# Mutating a nanobody against a putative Klebsiella pilin chaperone

Target, a putative pilin chaperone from Klebsiella (possibly one domain of it): MAAEKIAAEKALSWALAPTGNGLRVSNASARYITIDSITLNGQKHAAGMVAPFSSLEIAPKGVALRTLPAKFSFTTINDYGAVVNHNYPQ

Starting binder, a 125-residue nanobody: QVQLVESGGGVVQTGDSLMLSCTVSGHTSSIVAAGWFRQTPRKQREFVAAISIITGEAIYGNSVKGRFTVSRDNAKNMVYLRMNSLKPEDTAVYFCAVLAPSFSGGSGSGGFDYWGQGTQVTVSS

Predicted complex (target, then binder):
């Protein structure tokens, strides 16, 4: 498991979006983190790039969220363009 | 519910140093980053510095790079801004803010969730 994967997992935090419809991911690092996708109940949803010390809201289509899912997976793209798999909780 | 109280502001002279403190209380376990912003009456709020509570990594606004240092003391729930080589253009109200994704109680234009009420720093020539 590469140090880059551990650093990204440590930097990202997940919560319900404050708008009440979707997820919010926050980046507590000095680096841009690109989230390629999240997978909820076997379905992939597009995400995006999260700027340093910033948040991104993700509204997965076809999924009604009233609470933060207990488990899901997501992928990031590292500085070399490789897709890195992650699990929530981390 | 996170509360932030800034302290340490005041009137100083050009070239002086000053340290601001931010006391963070409430549900502090959800806080992942802290930052400092400043506001003058005729300008938009300016980013000053941010630090990861988790890793200690810091970033700085271009106007303060090399002069200001942000730090944290996680055991005391404190965030600091040491300001060296102060200039009249550093005169502003300085705000502490935190990123707390699990307890989003507000909408900050900088993406930060909770804000203090600010402390005035005035640098005279």

The starting site lay across strands and loops of the target. Binder A33, A50, S52, I59 and L99 gathered around target F53, while binder S52 and E57 hydrogen-bonded to the target backbone at A28 and A30, respectively. From CDR3, S104 and G111 hydrogen-bonded to target R24, and D113 formed a salt bridge with it.

Numbering is sequential along each chain rather than by an antibody scheme. Each variant was built on and compared with the best design so far, called the reference. All structures and binding outcomes were computed, and none was measured.

## S to P at position 52

In CDR2, S52 hydrogen-bonded to the backbone of target A28 and rested against F53. The binder bearing proline here was predicted to engage the target far less tightly than the reference did. No reliable pose emerged. Proline removes the hydroxyl and constrains the backbone, and either change could have unsettled the loop.

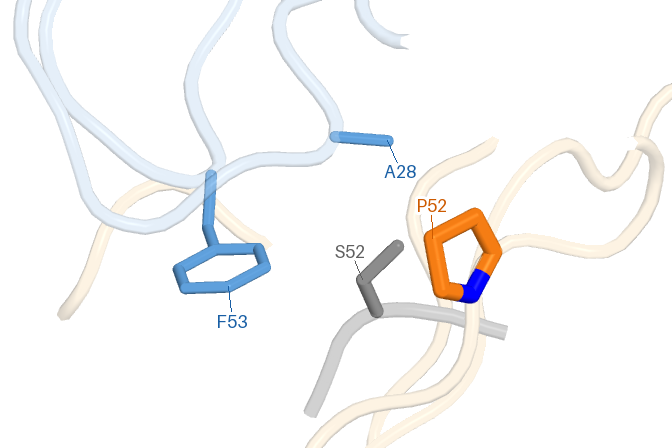
S to P at position 52 beside target A28 and F53, with the old side chain gray, the new one orange and target residues blue. Each close-up shows one of several predicted models, with close polar atoms joined by dashes; the text goes by what most predictions agree on, which may be fewer bonds.

## P to A at position 101

P101 in CDR3 lay against target S26. Changing it to alanine was predicted to benefit binding, and this variant became the reference. The backbone of A101 now hydrogen-bonded to target R24. Removing the proline ring probably let the loop settle more comfortably against the target's strands.

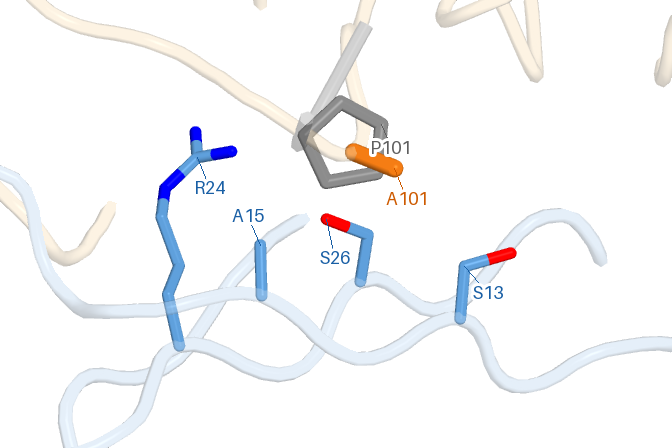
P to A at position 101, with target S13, A15, R24 and S26.

## E to W at position 57 and G to T at position 110

E57 in CDR2 touched target A30 and bonded to its backbone, while G110 in CDR3 paired backbone to backbone with target S55. In the modelled complex, the double variant bound far less favorably than the reference. W57 lay against target E4 instead, T110 only grazed target S54 and S55, and binder I54 lost target K10. The missing hydrogen bonds were a likely cost, though neither mutation was tested alone.

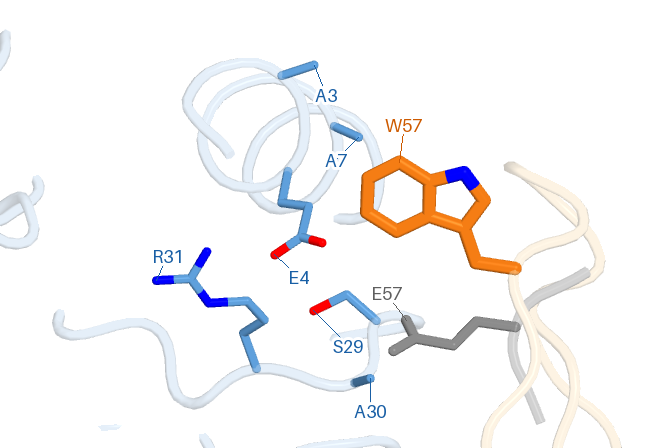
E to W at position 57, with target A3, E4, A7, S29, A30 and R31.

## F to V at position 103

F103 in CDR3 leaned on target R24. With valine in its place, the binder was predicted to hold the target more tightly, and the mutation was carried forward. V103 kept the contact with R24 and also met target P18. The compact, branched side chain may have fitted between them better than the ring had.

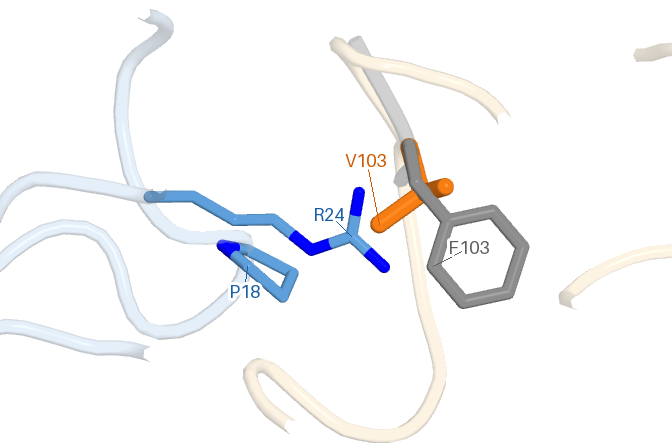
F to V at position 103, with target P18 and R24.

## V to L at position 32 and A to F at position 50

V32 in CDR1 contacted target A28, and A50 in CDR2 contacted target F53. Together, the mutations were predicted to be highly detrimental to binding. L32 met target S13 instead of A28, while F50 still touched F53. The contacts alone did not explain so large a loss, although extra bulk at either position could have disturbed a close fit.

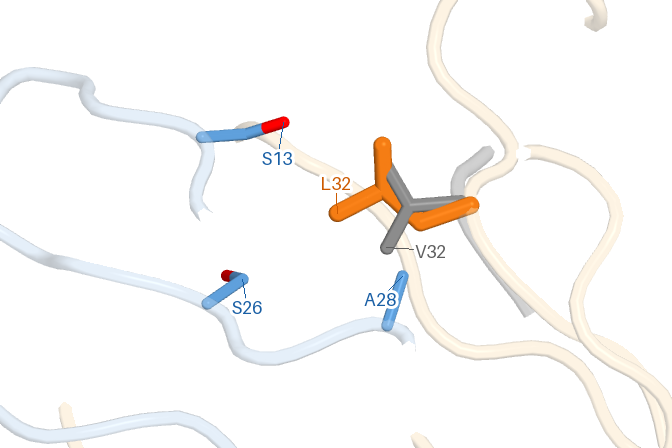
V to L at position 32, with target S13, S26 and A28.

## G to Y at position 105

G105 in CDR3 only brushed target P18. In simulations, the tyrosine variant bound about as favorably as the reference and was not kept. Y105 remained just as marginal to P18, although binder S109 gained a contact with target L56. The ring apparently found little surface to bury itself against.

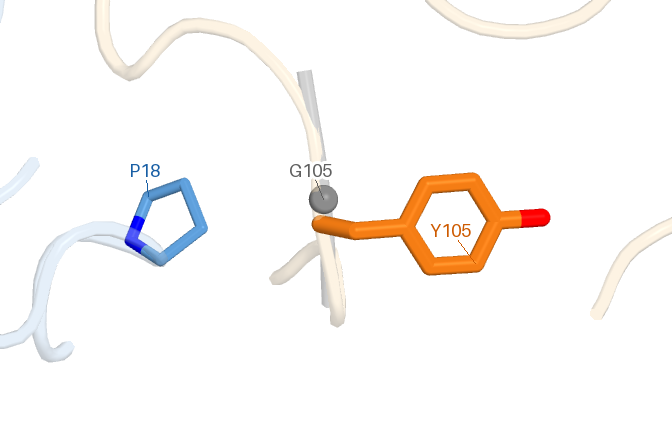
G to Y at position 105, with target P18.

## G to S at position 105

The same glycine, at the fringe of target P18, was next changed to serine. This binder was expected to engage the target about as tightly as the reference, which stayed in place. S105 also just skimmed P18, and its hydroxyl seemed to find no partner on the target.

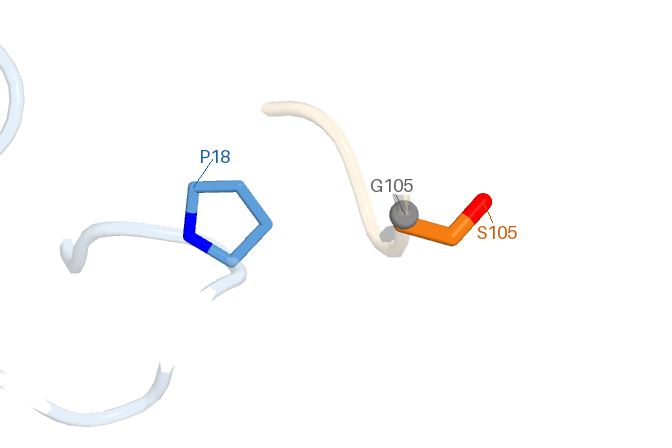
G to S at position 105, with target P18.

## S to Y at position 109 and D to W at position 113

In CDR3, S109 hydrogen-bonded to the backbone of target E57, and D113 paired with the charge of target R24. Applied together, these mutations were predicted to harm binding severely. Neither aromatic residue held a stable contact, and binder A101, V103 and G108 all lost their interactions with R24. Trading small polar anchors for large rings probably displaced much of CDR3, though each mutation's share was unresolved.

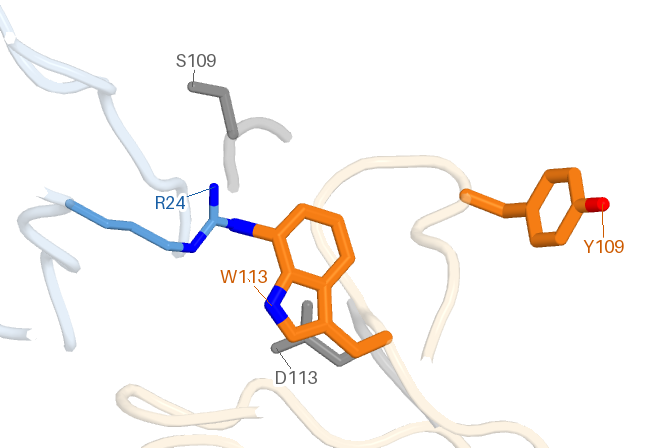
S to Y at position 109 and D to W at position 113, with target R24 and the old binder superposed on the new pose.

## A to S at position 101

Binder A101 reached target R24 through a backbone hydrogen bond. The serine variant was modelled as binding about as favorably as the reference, so alanine stayed. S101 made only glancing contact with target S13, A15, R24 and S26. Because the hydrogen bond disappeared at little cost, the earlier gain here may have owed more to removing proline than to forming that bond.

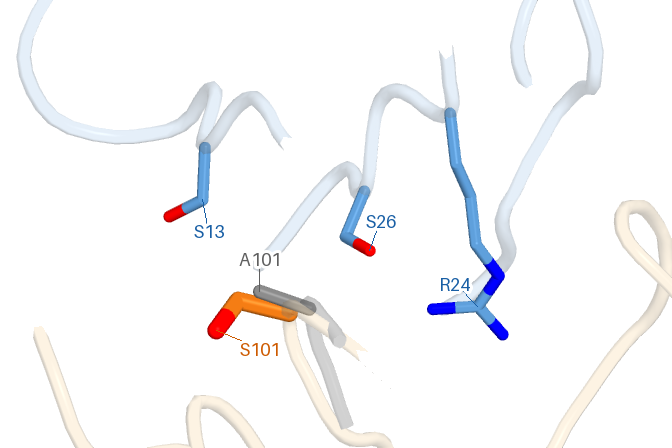
A to S at position 101, with target S13, R24 and S26.

## A to G at position 33 and S to T at position 109

A33 in CDR1 sat against target F53, and binder S109 bonded to the backbone of target E57. The binder bearing both mutations was predicted to engage the target more tightly and became the reference.

T109 preserved the hydrogen bond and added contact with target L56, plausibly because threonine carries a methyl beside its hydroxyl. G33 scarcely reached F53. Elsewhere, binder I54 shifted from target A28 to A11, and binder L99 picked up A28. The gain could have come from the threonine, from repacking allowed by the glycine, or from both.

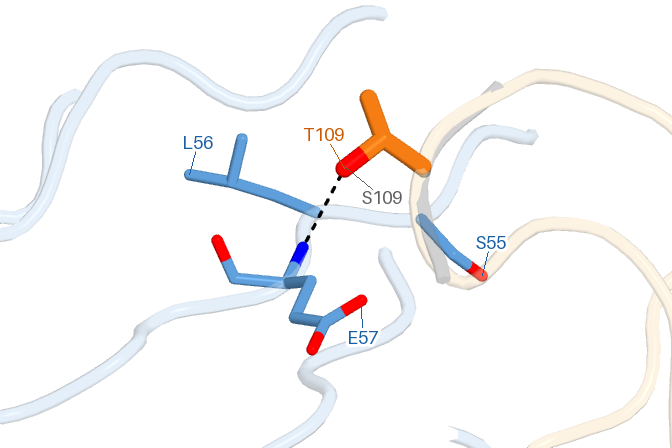
S to T at position 109, with target S55, L56 and E57.

## A to H at position 58

A58 in CDR2 had no persistent contact with the target. Histidine here was predicted to be roughly neutral for binding and was not retained. H58 lightly touched target A30. Binder E57 gained contact with target S29 and binder G110 added a hydrogen bond to target S55, but binder G108 lost its bond to target R24. These small shifts may have cancelled out.

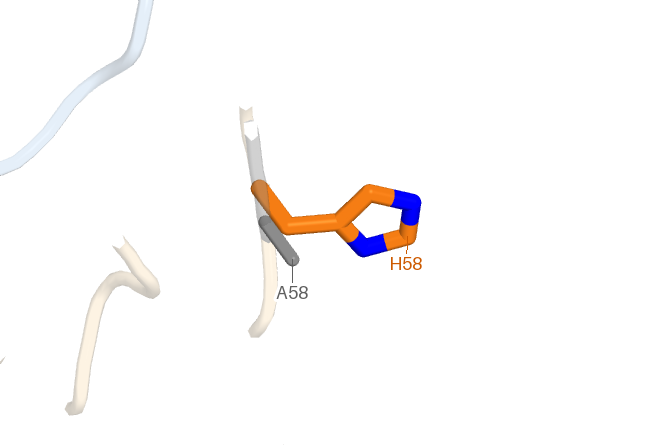
A to H at position 58, with no target residue near enough to be drawn.

## G to R at position 33

Binder G33 lay just within reach of target F53. In simulations, the arginine variant bound far less favorably than the reference. The complex could not be placed with confidence. A position that had accommodated alanine and glycine probably lacked room for a long, charged side chain.

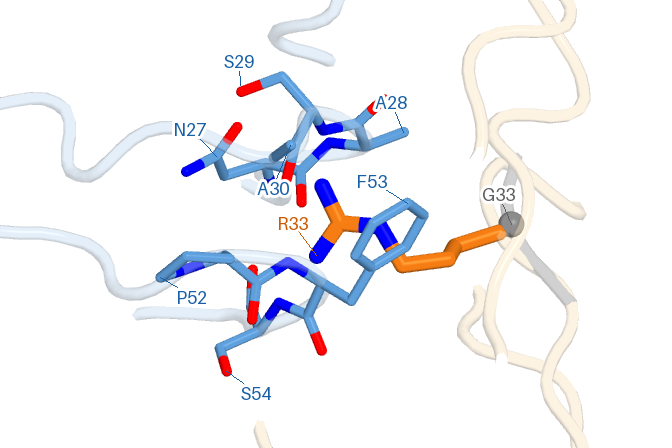
G to R at position 33, superposed on the earlier design's pose, with target N27 to A30 and P52 to S54.

## S to K at position 52

By now binder S52 nestled against target A28 and F53, still bonded to the A28 backbone. With lysine there, the binder was predicted to engage the target much less tightly than the reference. As with proline, there was no trustworthy pose to inspect. Lysine was probably too long to reproduce serine's short-range hydrogen bond in this confined spot.

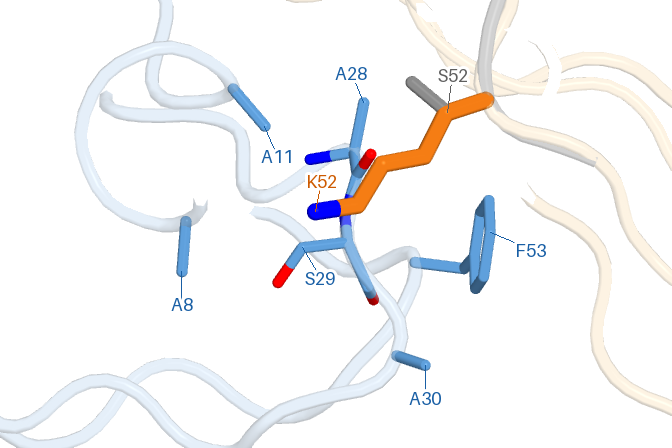
S to K at position 52, superposed on the earlier design's pose, with target A8, A11, A28 to A30 and F53.

## L to F at position 99 and G to R at position 105

L99 in CDR3 contacted target A28, F53 and S54, while binder G105 grazed target P18. This pair of mutations was predicted to be strongly detrimental. F99 spread onto target S26, N27 and S55 as well, and R105 hardly met P18. However, binder S52 lost its packing against A28, and binder A100 lost its hydrogen bond to S26. The tolerance at position 105 suggested crowding by the phenylalanine, although a cost from arginine's charge could not be excluded.

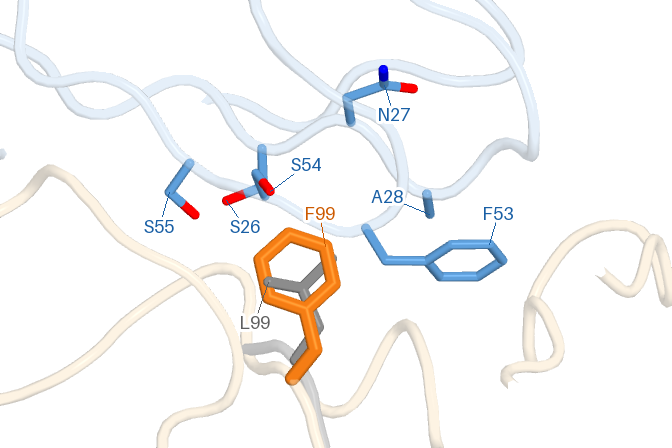
L to F at position 99, with target S26 to A28 and F53 to S55.

## S to T at position 52 and D to E at position 113

Binder S52 held target A28 and F53, and binder D113 made the salt bridge to target R24. The double variant was computed to bind far less favorably than the reference. It gave no dependable pose, so contacts could not explain the loss. Both mutations keep the functional group but add a carbon, suggesting that at least one site needed precise geometry.

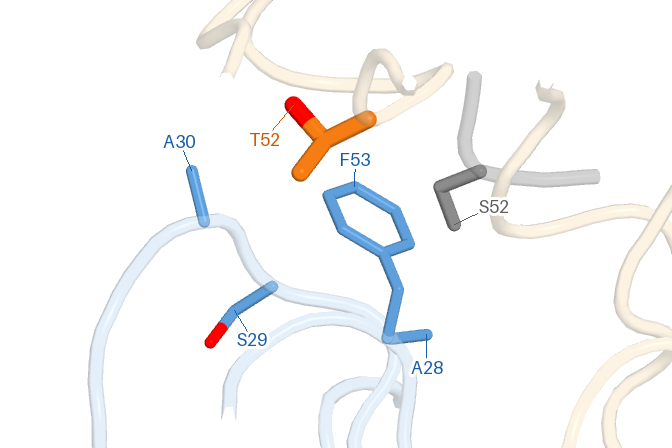
S to T at position 52, with target A28, S29, A30 and F53.

## G to N at position 105

Binder G105, still in faint contact with target P18, was changed to asparagine. This binder was predicted to engage the target about as tightly as the reference, so glycine remained. N105 was equally peripheral to P18, consistent with a position at the rim of the interface.

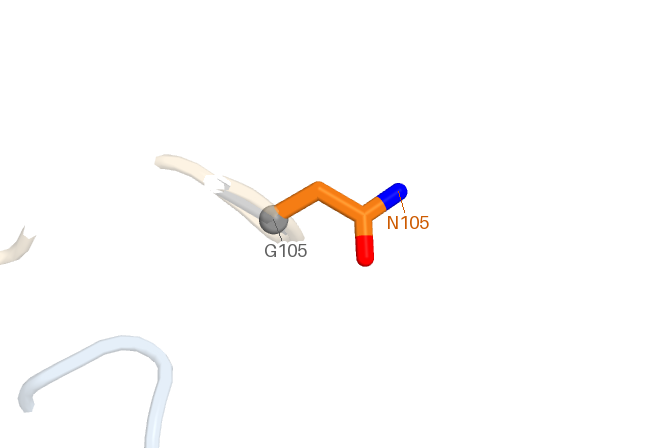
G to N at position 105, with no target residue near enough to be drawn.

## The final design and the target's preferences

The best design carried A to G at position 33, P to A at position 101, F to V at position 103 and S to T at position 109. It was predicted to bind far better than the starting nanobody, with a confidently modelled interface.

Final sequence: QVQLVESGGGVVQTGDSLMLSCTVSGHTSSIVGAGWFRQTPRKQREFVAAISIITGEAIYGNSVKGRFTVSRDNAKNMVYLRMNSLKPEDTAVYFCAVLAASVSGGSGTGGFDYWGQGTQVTVSS

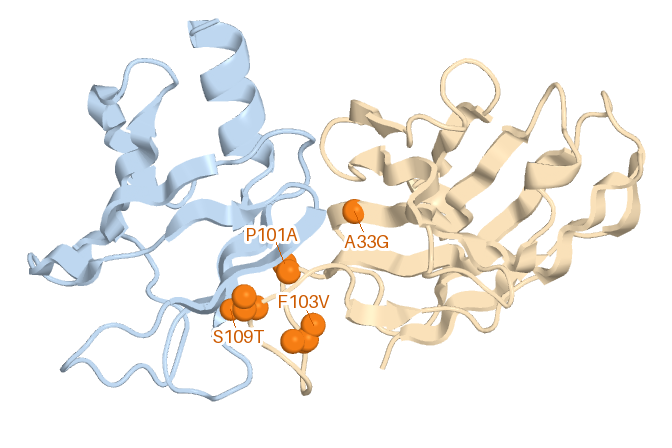
The final complex, with the target pale blue, the binder pale orange and side chains that differ from the start as orange spheres.

The predictions favored a snug, mostly nonpolar surface around target F53, A28 and A30, built from binder V32, A50, I59, L99 and F112. They favored a very small residue at position 33 and serine at 52, with binder S52 and E57 bonding to the target loop's backbone.

In CDR3, the favored arrangement surrounded target R24 with the charge of D113, a compact valine at 103, and backbone hydrogen bonds from A100, A101 and G108. Position 101 suited alanine or serine over proline. Binder G108, T109 and G110 hydrogen-bonded along the target strand from S55 to E57, with the threonine also covering L56. Single mutations at positions 58 and 105 made little predicted difference.

The predictions argued against proline or lysine at 52 and arginine at 33. Every paired mutation that enlarged residue 32, 50, 57, 99, 110 or 113 also fared badly, so the modelled preference was for compact side chains that preserved the backbone hydrogen bonds and the salt bridge.